Reshaping a nanobody against ribosomal-protein-alanine acetyltransferase

The target is a ribosomal-protein-alanine acetyltransferase from Alphaproteobacteria, possibly a single domain of the protein. Its site combines helices, strands and loops, with hydrophobic patches lying beside several glutamates.

Target sequence: MAAVIEIEPAPMEAAGHMASLHDICFATLPETPWSAHAFRAIMRAPTNRTLMARGSGGKMVGLLVGGVGGGEAEILSICVSPAVRRAGIARALLVAFLSDLPPGTRSLLEVAVDNLAAISLYESCDFSEVGRRPNYYAGGKTKVDAIIYARIEQ

Starting nanobody (VHH) sequence: DVQLVESGGGLVHPGGSLRLSCAASGRLFSSYTMGWFRQAPGKDREFVAAISGLIGSTYYADSVQGRFTISRDNDKNSVYLQMNSLKPEDTAVYYCAAARGPPEALSLENVAYWGRGTQVTVSS

All structures here are computed, as is every verdict on whether a swap strengthens, weakens or maintains binding; nothing is measured. Residues are numbered sequentially along each chain, not by an antibody scheme.

In the starting model, the binder's CDR1 loop lies against target E110 and Y136, CDR2 covers the strands around target E74, and CDR3 reaches target E31, T32, W34 and the helix bearing I42. Each round alters the incumbent, meaning the best design so far.

Round 1 makes the CDR3 swap E104Y, which is predicted to be severely damaging. Binder E104 rests against target A41, I42 and A45 and hydrogen bonds to N48. With tyrosine, no reliable complex emerges. A bulky ring may fit poorly where a flexible chain lies along the helix and presents a polar tip.

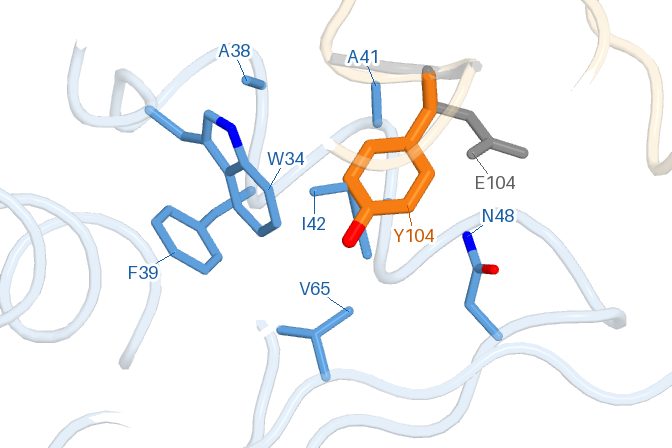
E104Y laid onto the incumbent's pose, with the old side chain gray, the new one orange, and target residues including A41, I42 and N48 blue. The close-ups each come from a single predicted structure, whose polar contacts are dashed; the discussion ignores those that don't recur across predictions.

Round 2 tries N110D, and the predicted effect is strongly negative. Binder N110, in CDR3, sits against target T32, while the variant cannot be placed with confidence. Aspartate is almost the same shape as asparagine, so the likely trouble is the added charge or the loss of the amide's hydrogen bond donor.

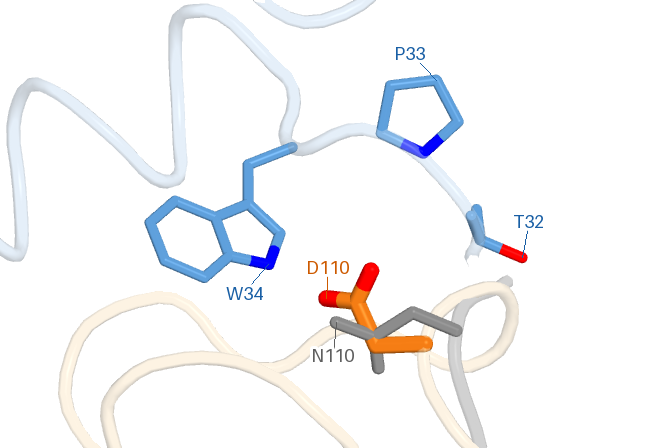
N110D overlaid on the incumbent's pose, beside target T32, P33 and W34.

In round 3, A105N is predicted to be highly damaging. The methyl group of binder A105, in CDR3, meets target W34. Asparagine leaves the binding mode unresolved, suggesting that a larger, polar group is a poor partner for this aromatic surface.

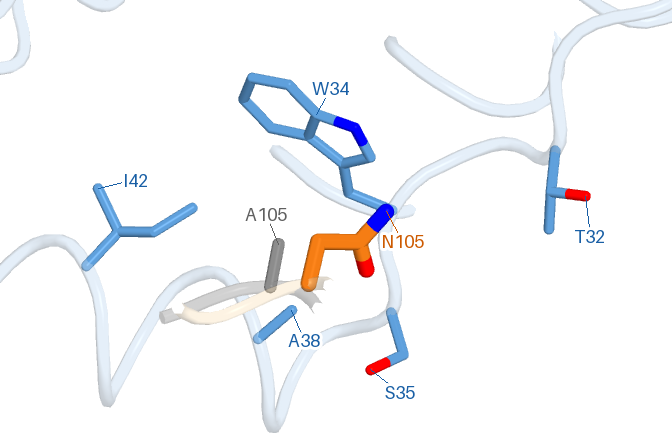
A105N with target T32, W34, A38 and I42.

Round 4 combines S30R/E104D, with a large negative predicted effect. Binder S30, in CDR1, hydrogen bonds to target E110 through both backbone and side chain, while binder E104 lies on the helix. Arginine might seem a natural partner for a glutamate, but it needs far more room than serine. The variant has no dependable pose, and this pair alone cannot assign blame.

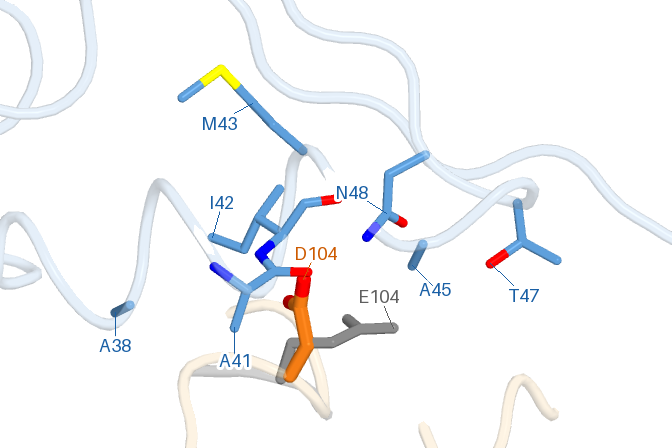
The E104D swap placed on the incumbent's pose, near target A41, I42, A45 and N48.

Round 5 brings A99G, which is predicted to be tolerated, with no clear gain. Neither residue at this CDR3 position keeps in contact with the target, yet the pose moves. Binder Y59 and R100 pick up target A41 and Y136 respectively, while binder R27 leaves Y136 and F29 leaves target E110 and A112. The exchanges appear to cancel, and the swap is not kept.

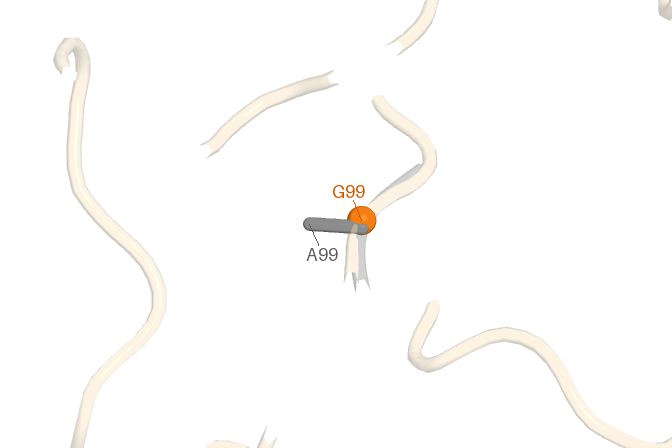
A99G with the old binder laid onto the new pose and no target residue near enough to draw.

Round 6 tests E104D alone, and the prediction is sharply negative. No trustworthy pose remains. Aspartate keeps the charge but is a methylene shorter, so it may fail to reproduce glutamate's fit against target A41, I42, A45 and N48. This swap is enough to account for round 4, leaving the effect of S30R unknown.

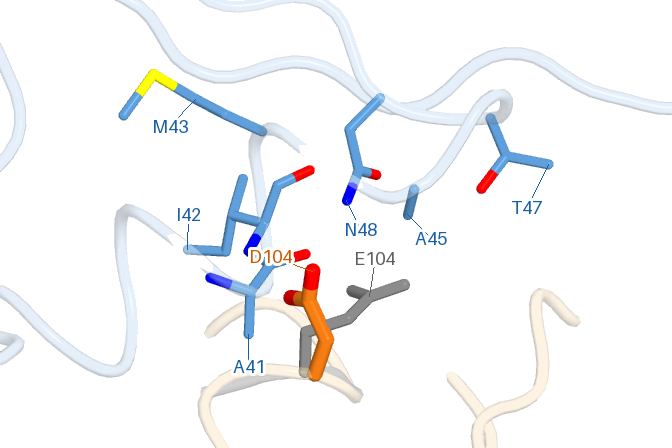
E104D superimposed on the incumbent's pose, with target A41, I42, A45 and N48.

In round 7, the predicted effect of G56L is neutral. This CDR2 position makes no lasting target contact before or after. Elsewhere, binder F29 trades target A112 and A146 for R133, binder I55 reaches target G69, and target Y136 loses binder R27 but gains a hydrogen bond from R100. Hydrophobic bulk without a partner seems to add little, and the incumbent stays.

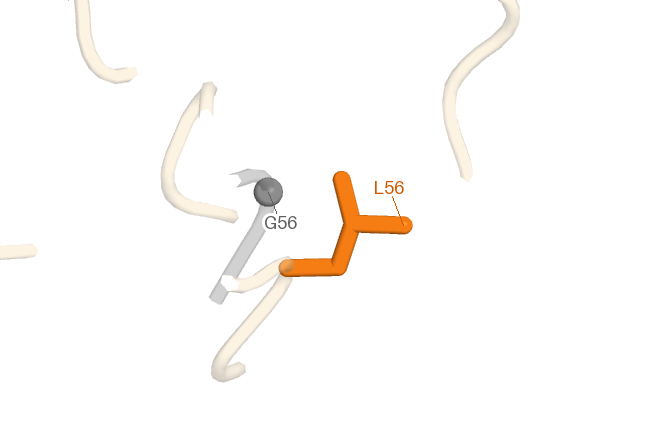
G56L, with no target residue close enough to show.

Round 8 pairs F29N/P102L and is predicted to be very damaging. Binder F29, in CDR1, lies against target E110, A112 and A146, and binder P102, in CDR3, nestles among target W34, I42 and L76. The variant finds no convincing placement. Losing the aromatic ring, losing proline's compact rigidity, or both could be responsible.

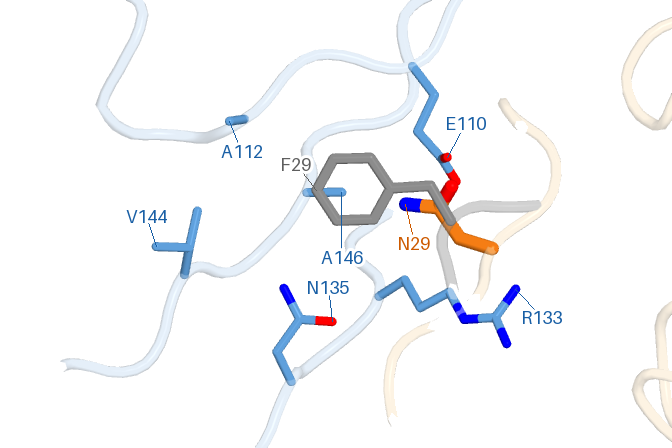
The F29N swap set onto the incumbent's pose, near target E110, A112, R133 and A146.

Round 9 introduces A105Q, for a strongly negative predicted effect. Alanine's contact with target W34 gives way to an uncertain pose, as it does with asparagine. A longer amide is no remedy, which suggests a need for something small and nonpolar, although these swaps do not separate size from polarity.

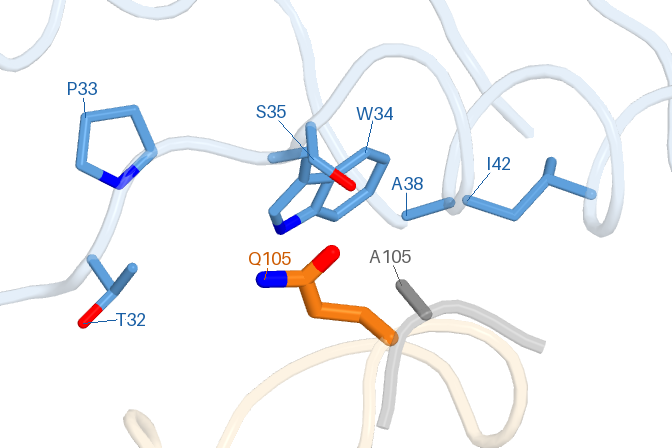
A105Q among target T32, W34, A38 and I42.

In round 10, the CDR1 swap R27W is predicted to be tolerated. Arginine leans on target Y136, whereas tryptophan lies against target R133 and P134 and makes a backbone hydrogen bond to R133. As the binder shifts, its Y32 and R100 meet target Y136 and its Y59 meets A41, but its F29 loses target E110, A112 and A146. The gains seem only to offset the losses, so R27 stays.

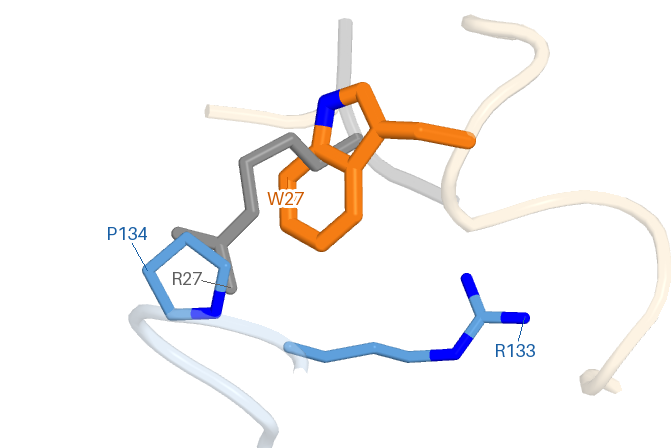
R27W beside target R133 and P134, with the old binder laid onto the new pose.

Round 12 follows a separate paired test, so first comes round 11, G26M/L54D, whose predicted effect is heavily negative. Binder G26, in CDR1, has no stable target contact, while binder L54, in CDR2, touches target E74 and L108. The variant cannot be positioned reliably. An aspartate there would remove hydrophobic contact and could repel E74, though G26M may also contribute.

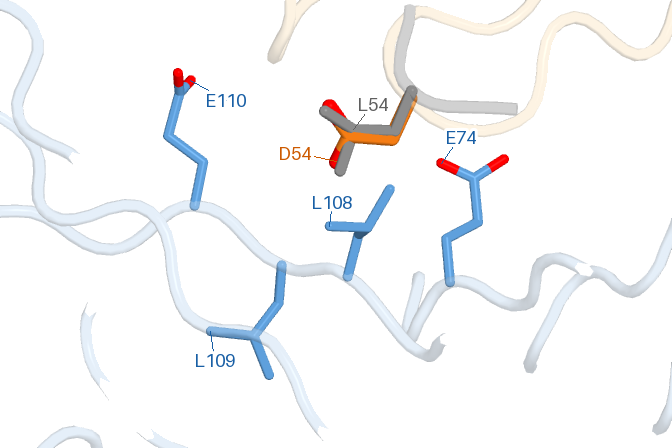
The L54D swap overlaid on the incumbent's pose, with target E74, L108 and E110.

With G101D in round 12, predicted binding is essentially unchanged. Binder G101, in CDR3, only grazes target W34, whereas aspartate hydrogen bonds to it. Meanwhile binder I55 gains target G69 but loses E72 and A73, and binder F29 loses target A112. A new hydrogen bond need not be a net gain, and the starting design remains the incumbent.

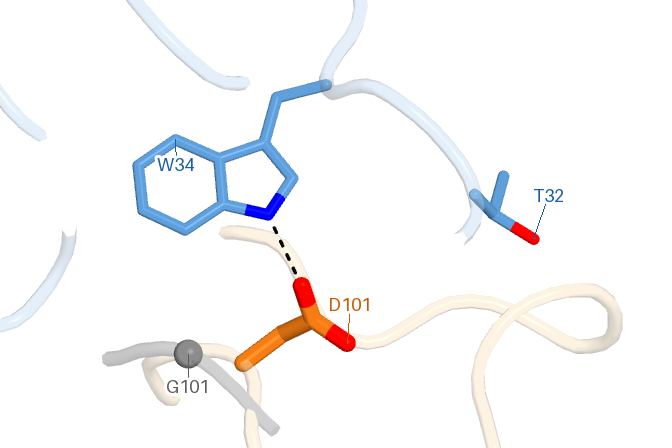
G101D next to target T32 and W34.

Round 13 makes the CDR2 swap S52P, which is predicted to be advantageous. Serine hydrogen bonds to target E74, while proline has no persistent target contact. The binder settles differently: its F29 moves from target E110 and A112 to R133 and P134, its R27 leaves target Y136, and its Y32 hydrogen bonds to the backbone of Y136. Proline restricts the backbone, so the benefit plausibly comes from a loop shape that favors this seating. S52P is carried forward in the new incumbent.

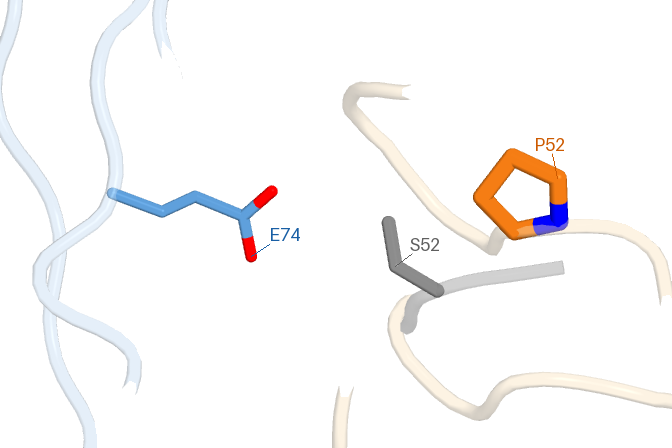
S52P beside target E74.

Round 14 applies E104D to this incumbent, and it is predicted to be severely damaging. Here binder E104 contacts target A41 and I42 without the hydrogen bond to N48, yet shortening it still leaves no credible pose. That points to glutamate's length and fit along the helix, more than that particular bond, as the important feature.

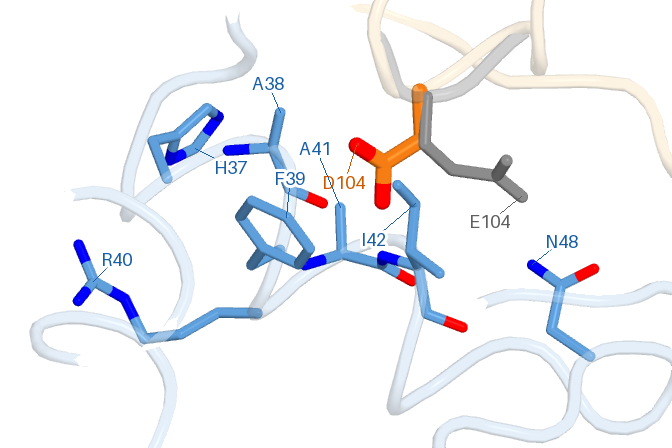
E104D laid onto the incumbent's pose, near target A38, A41, I42 and N48.

Round 15 tries P52S/S107T, with a strongly negative predicted effect. The restored serine only brushes target E74, and position 107 in CDR3 holds no regular contact with either side chain. The pose shifts, taking binder F29 from target P134 back to E110 and A146. Binder S30 regains its hydrogen bond to E110, and binder Y32 loses its hold on target Y136. This fits a role for proline in setting the pose, though S107T may share the blame.

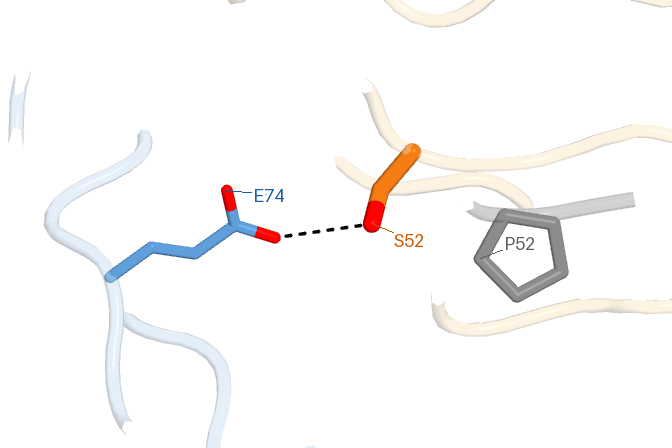
The P52S swap beside target E74.

In round 16, F29D is predicted to be highly damaging. The incumbent's F29 lies against target R133, P134 and Y136. Aspartate hydrogen bonds to Y136 but sits against target E110, bringing like charges together. In the altered pose, binder Y32 loses Y136 and binder Y59 loses target A41, despite added helix contacts from binder E104 and A105. Repulsion and lost aromatic packing are both plausible causes, and the swap is dropped.

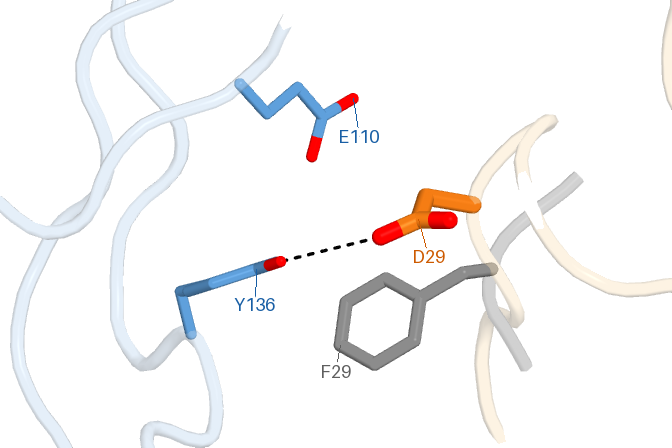
F29D with target E110 and Y136, the old binder laid onto the new pose.

Round 17 combines F29Y/L54F, and the predicted effect is positive. Binder Y29 keeps the ring against target R133 and Y136 and now hydrogen bonds to the backbone of P134. Binder L54 contacts only target E74 in the incumbent, whereas F54 spreads across E72, E74 and L108. Tyrosine offers a hydroxyl without giving up the ring, and phenylalanine offers a broader surface for leucine and the glutamates' carbon chains. Neither swap is tested alone, so the credit belongs to the pair, and both are kept.

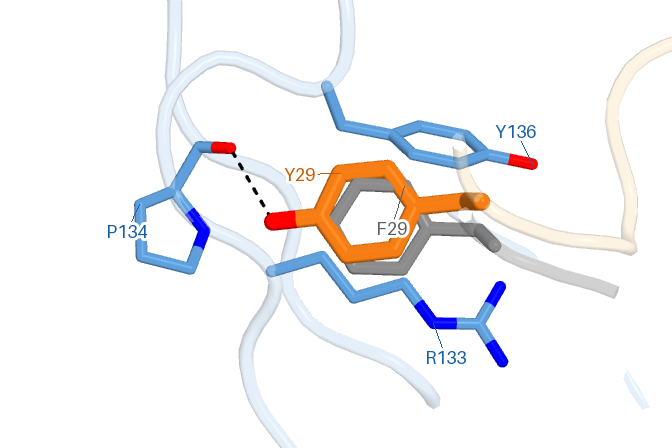
The F29Y swap with target R133, P134 and Y136.

The best design overall is therefore F29Y/S52P/L54F. It is predicted to be a large improvement on the start, and its interface is modelled with confidence.

Final nanobody sequence: DVQLVESGGGLVHPGGSLRLSCAASGRLYSSYTMGWFRQAPGKDREFVAAIPGFIGSTYYADSVQGRFTISRDNDKNSVYLQMNSLKPEDTAVYYCAAARGPPEALSLENVAYWGRGTQVTVSS

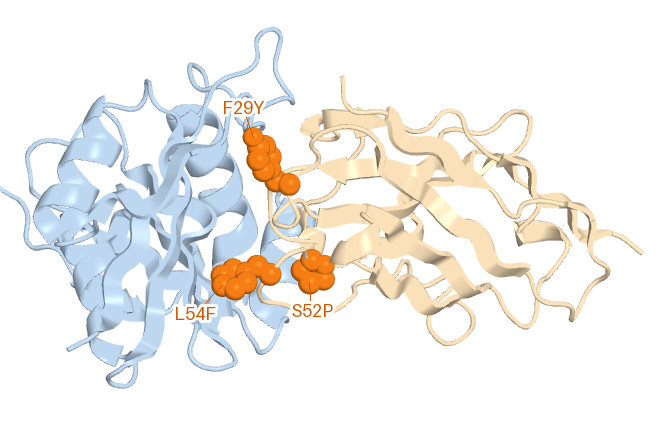
The whole final complex, with the target pale blue, the binder pale orange and the side chains changed by F29Y/S52P/L54F as orange spheres.

The predictions favor a binder whose CDR3 closely fits the surface around target W34 and the neighboring helix. That means compact P102 among target W34, I42 and L76, small A105 on W34, full-length E104 along target A41 and I42, and neutral N110 at target T32. In the final model, binder R100 also forms salt bridges with target E31 and E110, although no round tests it.

Around that core, the predictions favor proline at binder position 52, apparently for loop shape, and hydrophobic side chains at 54 and 55 over the strands around target E74. They also favor aromatic residues at binder positions 29 and 32, facing the target's stretch from R133 to Y136, where tyrosines can both pack and hydrogen bond to the backbone. They argue against aspartate or tyrosine at binder position 104, larger amides at 105, and aspartate at 29, 110 and probably 54.